# A minibinder against a Bacillota replication protein

The surface this binder covers, on a replication protein from Bacillota, has two neighbouring parts. A helix displays a tryptophan among polar and basic side chains, and a loop rich in charged residues runs into a short strand. The structures and binding outcomes described here all come from computer prediction rather than measurement.

Target sequence: MTDEKRLLTDEHPLIVLPSLAQAVGLNEAIILQQIYYWLQIARKNGTNFRDGHHWTYNTVQQWHDQFPFWGKNTVWRGLHSLERRGLIVTGCFNKLGNDRTKWYRIDFEKLQSLIPQPFTQNGVMPFTQFGVMHLPNLGQP

Starting binder, 74 residues: NNNSKFVSKKEVKDYIKKLKKLEKIAEKNPNKISSDGLEFLRDVLDYLEKYVKDGELPENQFKDIKGILKEQLQ

Computed backbone of the complex, before any changes:
């Protein structure tokens, strides 16, 4: 095992932020963090810009592929819960009428109102002005 | 944006009636559906009732939800 492999498997980890999970629910926090990961990629790449925002898109199956330890119903319920609370905004920018792909973005203003930053414990990533999220340090090379 | 078709409110209401009958059967026969499956059924009912009341439901999203629900209840 090399110092490069801080994980038990060679896969992209999902991130659990404890204060976020406490505020919105464990499943919701895992999903929301994954949405944020893709939004950062879209922002860096300058892609998926619609209605003044960057979005990410997936079918429920494509979300489920990232959370294979849940059923599609659990994935759907988590996404639905986030939308009902106003923590994500969904859209439809597909060209084809039978395309099941939904588009997602985070409402950072709403999220910030639920999780005030100033007293977050170490290891929980605070939100920044630009919505950038920092992963906790797990060790140094 | 070319998400072209919405489901009629009548079609959604008819499906809601079917799901409510299924909910009653599941409540009387708790070994026929898991508690997780029943909670999912109830969340789908809540979702569909909001679209009947306040909105428009794209046909592709209605089809997707029906498919997921069928898989869950098998």
């Amino acid at each position: 095992m090399t110092d490069e492999k801080r994980l038990l498997t060679d896969e992209h980890p999902l991130i659990v932020l404890p204060s976020l999970a406490q505020a919105v629910g464990l499943n919701e926090a895992i999903i929301l963090q994954q949405i944020y990961y893709w939004l950062q990629i879209a922002r860096k790449n300058g892609t998926n810009f619609r209605d003044g925002h960057h979005w990410t898109y997936n079918t429920v199956q494509q979300w489920h592929d990232q959370f294979p330890f849940w059923g599609k119903n659990t994935v759907w319920r988590g996404l639905h819960s986030l939308e009902r609370r106003g923590l994500i905004v969904t859209g439809c920018f597909n060209k084809l009428g039978n395309d099941r792909t939904k588009w997602y973005r985070i409402d950072f203003e709403k999220l910030q109102s639920l999780i005030p930053q100033p007293f977050t414990q170490n290891g929980v990533m605070p939100f920044t002005q630009f919505g950038v999220m920092h992963l906790p340090n797990l060790g140094q090379p | 944006n070319n998400n072209s078709k919405f489901v009629s409110k009548k079609e959604v209401k008819d499906y809601i009636k079917k799901l409510k009958k299924l909910e009653k059967i599941a409540e009387k026969n708790p070994n026929k559906i898991s508690s997780d499956g029943l909670e999912f059924l109830r969340d789908v009912l809540d979702y569909l009732e909001k679209y009947v009341k306040d909105g428009e439901l794209p046909e592709n999203q209605f089809k997707d939800i029906k498919g997921i629900l069928k898989e869950q209840l098998q």

At the start, the binder's second helix lies against the target's helix. F40, V44 and Y47 gather around target W76, while E39 and D43 pair with target R77. The binder's third helix adds I65 and I68 on this side and meets the target's loop through N60 and D64. Each candidate is built from the running best and compared with it.

## Along the target's loop

The N3→Y variant is predicted to bring neither gain nor loss. Near the binder's N-terminus, N3 grazes target N94 and G97, and tyrosine grazes only G97. The ring finds no real partner, and asparagine stays.

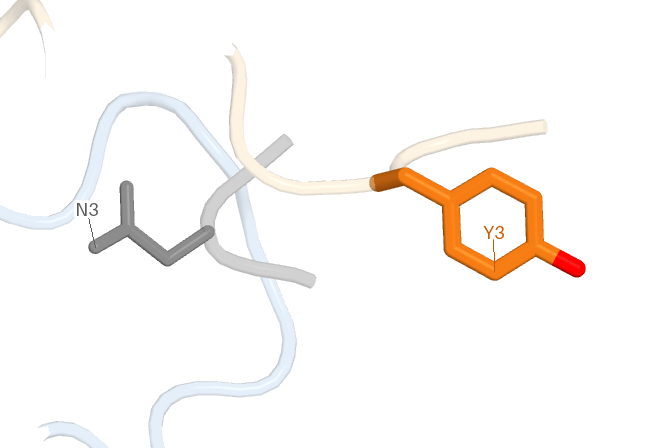
N3→Y, with the old binder overlaid on the new pose: old side chains are gray, new ones orange and target residues blue, though none is near enough to appear here. In every panel, a dashed line is a polar contact in that particular model; a bond that most other predictions lack is treated as absent in the text.

N60→G, applied to this binder, yields a far tighter predicted binder and becomes the running best. Early in the third helix, N60 rests against target D99 and R100 and hydrogen-bonds to the D99 backbone. Glycine only brushes the stretch from G97 to R100, but its neighbours gain: binder P58 settles against target C92, and Q61 hydrogen-bonds to the backbone of target T101. Removing the side chain probably lets the helix seat better against the loop, which outweighs the bond given up.

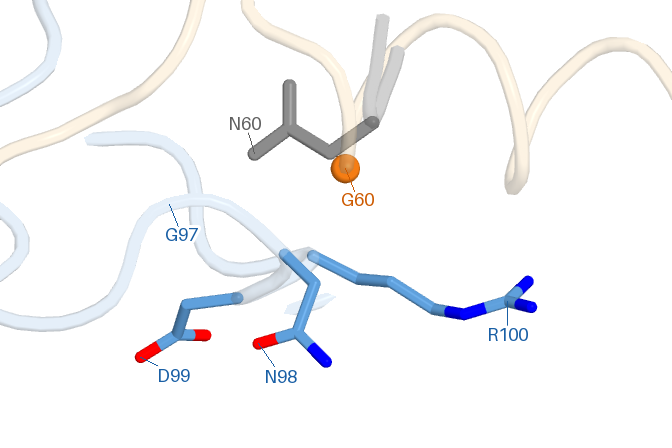
N60→G beside target G97, N98, D99 and R100.

## The face around target W76 and R77

Here I68→P lowers predicted binding sharply. The isoleucine lies against target V60, K72 and N73, whereas the proline variant cannot be placed reliably. Proline lacks the amide hydrogen that a helix needs, so it may distort the third helix as well as remove a nonpolar contact. I68 is retained.

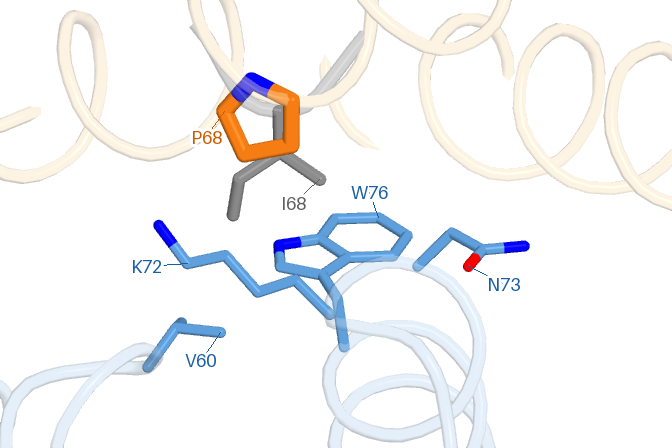
I68→P overlaid on the earlier pose, near target V60, K72, N73 and W76.

The binder bearing D43→W is expected to engage the target far less tightly than the running best does. D43 forms a salt bridge with target R77 and touches H80; with tryptophan, no convincing complex emerges. Lost charge pairing and the bulk of the indole are both plausible causes, and the mutation is dropped.

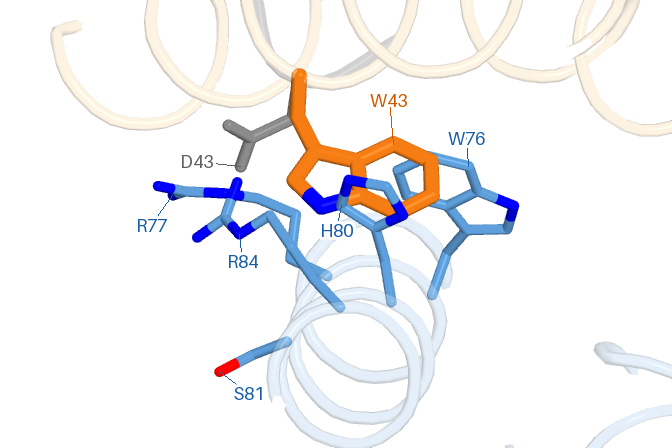
D43→W overlaid on the earlier pose, near target W76, R77, H80 and R84.

When you put N3→Y + F40→D into the binder, predicted affinity falls steeply, and the pair is discarded. In the running best, N3 makes backbone hydrogen bonds with target K95 and G97, and F40 covers target N73, W76 and R77. The variant's binding mode is uncertain. Since N3→Y was neutral earlier, albeit before G60, suspicion falls on trading an aromatic ring for a small carboxylate that is costly to bury.

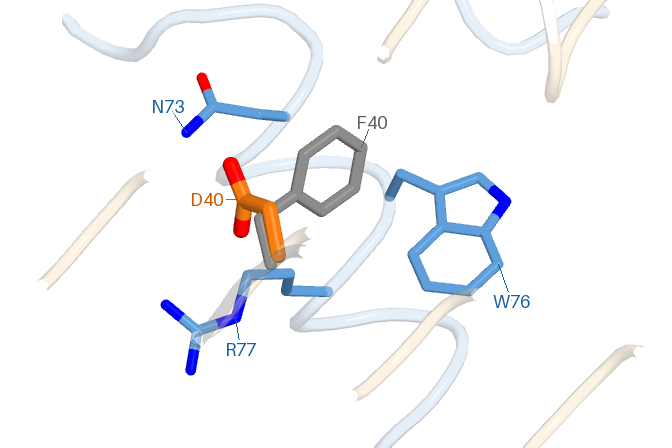
F40→D overlaid on the earlier pose, near target N73, W76 and R77.

Under Y47→F + I65→L, computed affinity scarcely moves. Phenylalanine keeps the ring against target W76 and H80 but loses the hydrogen bond to K102, and leucine meets W76 as isoleucine does. Elsewhere, binder Q61 loses its bonds to the backbone of target R100 and T101, while N3 gains one to the K95 backbone. Preserving the nonpolar cover on W76 seems sufficient, but with no advantage the running best stands.

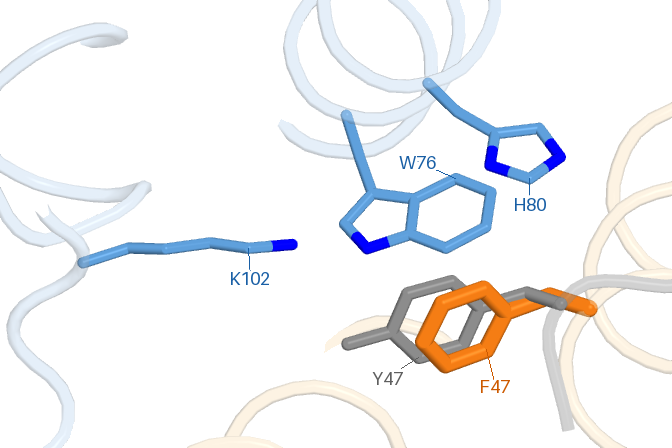
Y47→F beside target W76, H80 and K102.

The Y47→I + K63→R variant is dropped, with much worse predicted binding. Y47 contacts target W76, H80 and K102, while K63 only skims N98 and R100; the variant has no dependable placement. Since phenylalanine was tolerated, the missing flat ring is a likelier cause than the missing hydroxyl, though the arginine may also contribute.

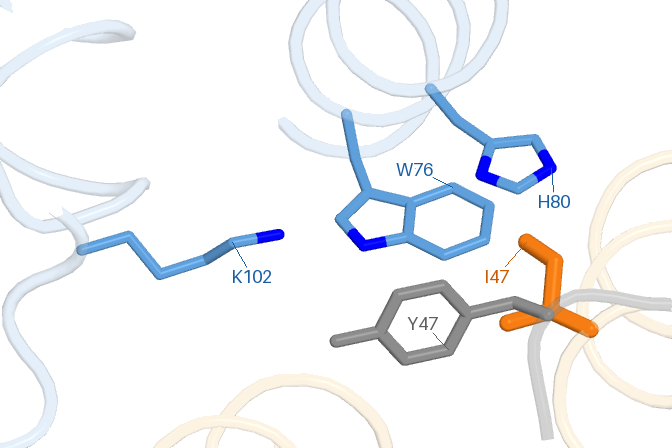
Y47→I beside target W76, H80 and K102.

## The third helix and its approach loop

P58→S + I65→A, applied to this binder, yields a far looser modelled binder and is set aside. P58 rests on target C92 and I65 on W76, and their replacements leave the complex ill-defined. Alanine is probably too short to cover the tryptophan as isoleucine and leucine do, but serine could also loosen the binder's loop.

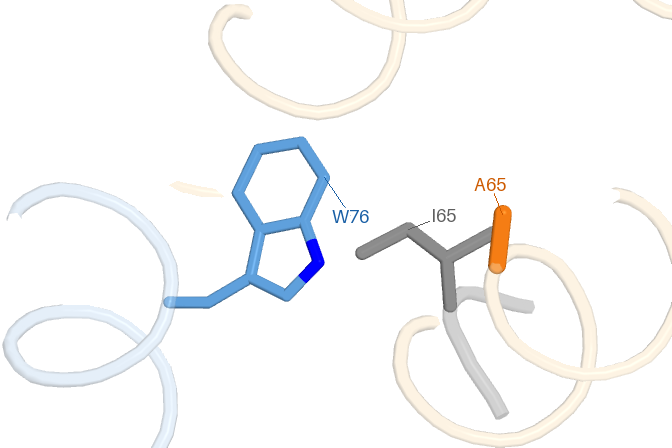
I65→A beside target W76.

Here P58→A keeps predicted binding about steady, and proline remains. Alanine makes only a glancing contact with target C92, so neither the proline ring nor its close fit appears essential. This points further toward I65→A in the previous pair, although serine itself is untested alone.

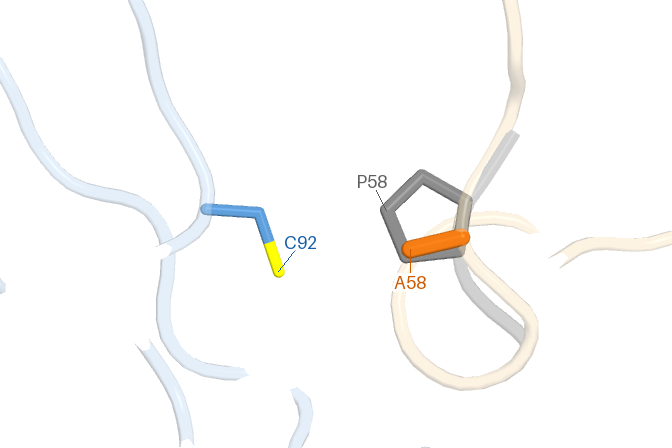
P58→A beside target C92.

## The rim and the second helix

The binder bearing N1→Q is predicted to engage the target about as tightly as the running best does. The terminal asparagine brushes target K95, and glutamine brushes N94 and K95. A slightly longer amide at a probably mobile chain end changes little, and it is not adopted.

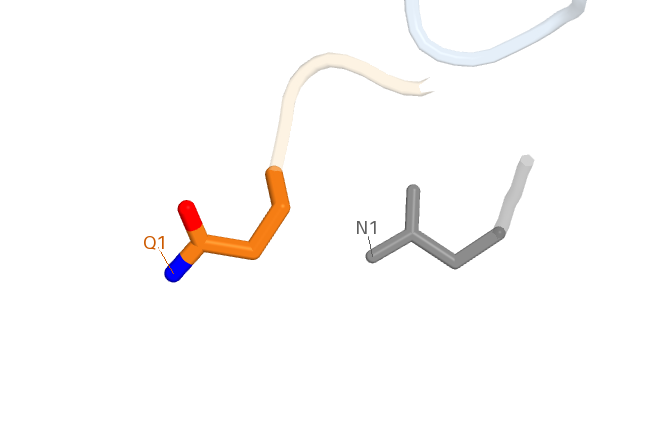
N1→Q, with the old binder overlaid on the new pose and no target residue near enough to draw.

When you put K50→E into the binder, expected affinity holds, and lysine is kept. Neither side chain makes a lasting contact from this point on the second helix. Even on a basic target surface, an added acid seems to offer little without a partner.

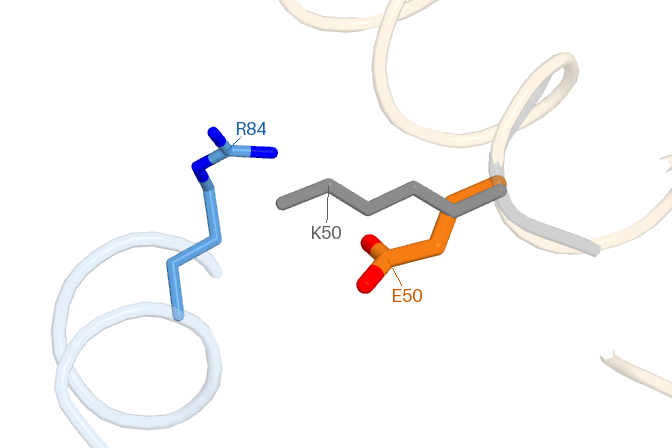
K50→E with target R84.

Under F40→Y + E59→D, predicted affinity moves far downward, and neither mutation is kept. F40 sits against target N73, W76 and R77, whereas E59 only grazes G97. The variant cannot be positioned with confidence. An added hydroxyl may fit poorly in the phenylalanine's site, but the shorter acid beside G60 cannot be excluded.

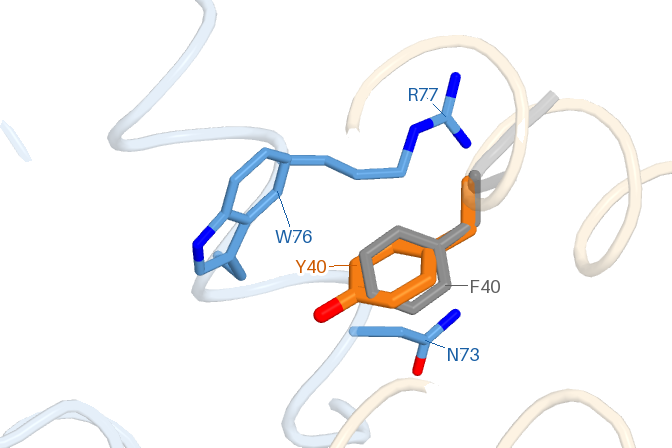
F40→Y overlaid on the earlier pose, near target N73, W76 and R77.

## The N-terminal segment and the flank of target R77

The S4→I + E39→A variant is predicted to bind better and becomes the running best. Serine's hydrogen bond to the backbone of target N94 gives way to a nonpolar contact between isoleucine and C92. Alanine surrenders the E39 salt bridge and hardly reaches target R77. The new packing may help, as may alanine's preference for helices, but the two effects cannot be separated.

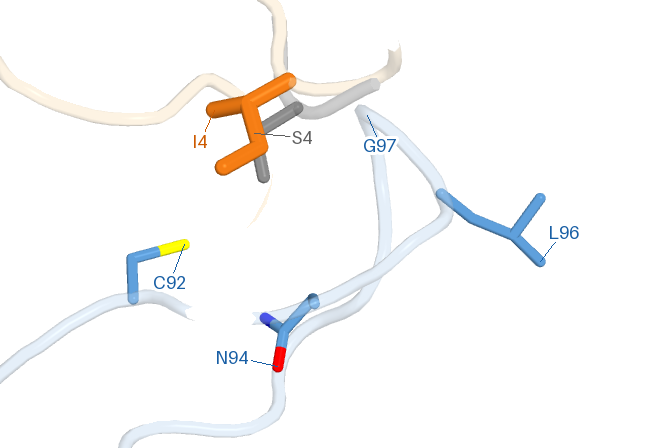
S4→I beside target C92, N94, L96 and G97.

D43→E, applied to this binder, yields a tighter predicted binder and is carried forward. Glutamate keeps the salt bridge with target R77 and lays its longer chain against the arginine, giving up H80. Binder D36 now also pairs with R77, and I4 and P58 meet target D99. Contacts of P58 with target C92 and I68 with V60 disappear, as does the Q61 bond to the R100 backbone. The extra methylene plausibly allows a better seating while preserving the charge.

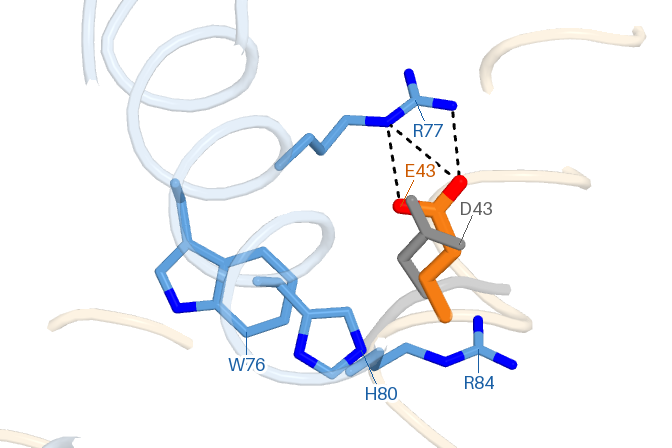
D43→E beside target W76, R77, H80 and R84.

Here A39→Y + Q72→L lowers modelled binding greatly, and the pair is rejected. A39 sits just within reach of target R77, and Q72 hydrogen-bonds to target N73; the variant gives no trustworthy arrangement. Tyrosine could crowd the arginine, and leucine's side chain cannot make the hydrogen bond, so either may be responsible.

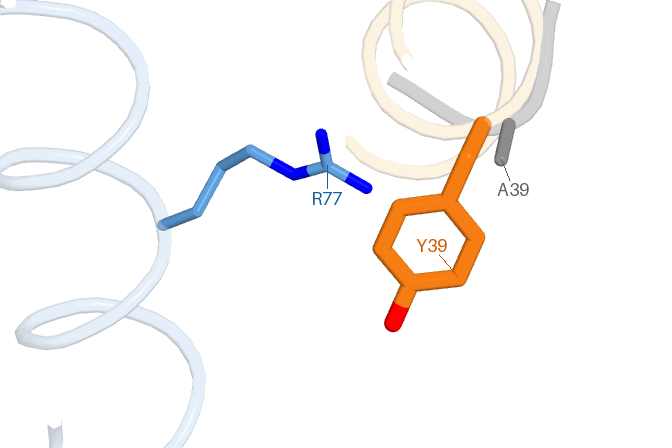
A39→Y overlaid on the earlier pose, near target R77.

The binder bearing K5→R + E43→Q is expected to engage the target far less tightly than the running best does, and is dropped. K5 only skims target D99, whereas E43 lies along R77 and pairs with its charge. The variant's position is unresolved. Glutamine has glutamate's length without its charge, making the lost salt bridge the likelier cause, though it is not isolated.

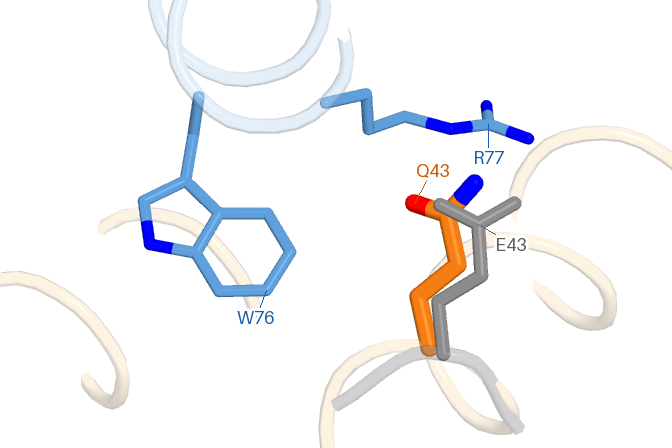
E43→Q overlaid on the earlier pose, near target W76 and R77.

## The complete interface

The best design carries S4→I + E39→A + D43→E + N60→G. It has a confidently modelled interface and is predicted to bind far better than the starting binder.

Final sequence: NNNIKFVSKKEVKDYIKKLKKLEKIAEKNPNKISSDGLAFLREVLDYLEKYVKDGELPEGQFKDIKGILKEQLQ

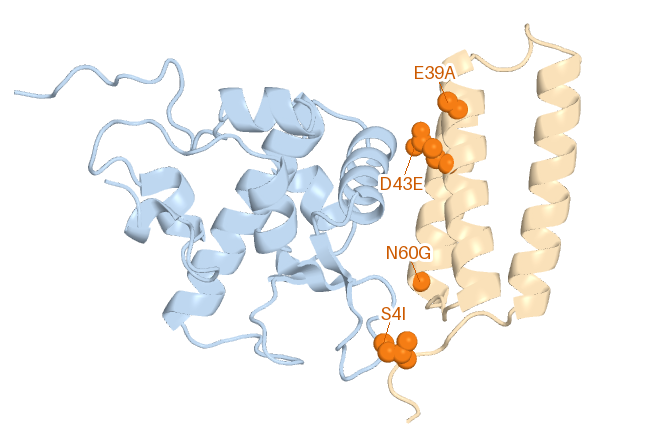
The final complex, with the target pale blue, the binder pale orange and side chains that differ from the start as orange spheres.

The predictions favor nonpolar cover around target W76: phenylalanine at binder position 40, valine at 44, an aromatic ring at 47 and isoleucine or leucine at 65. For target R77 they favor an acid at 43, preferably glutamate, supported by D36. Binder I68 and Q72 complete this face at target K72 and N73.

At the target's loop they favor glycine at binder position 60, with backbone hydrogen bonds from G60 and Q61 to target D99 and a salt bridge from D64 to R100. Isoleucine at 4 and alanine at 39 are favored as a pair, while positions 1, 3, 50 and 58 show some latitude.

They argue against proline at 68 and tryptophan at 43. On the weaker evidence of paired mutations, they also argue against removing the charge at 43, replacing F40, losing the ring at 47, shrinking I65, or combining bulk at 39 with loss of the amide at 72.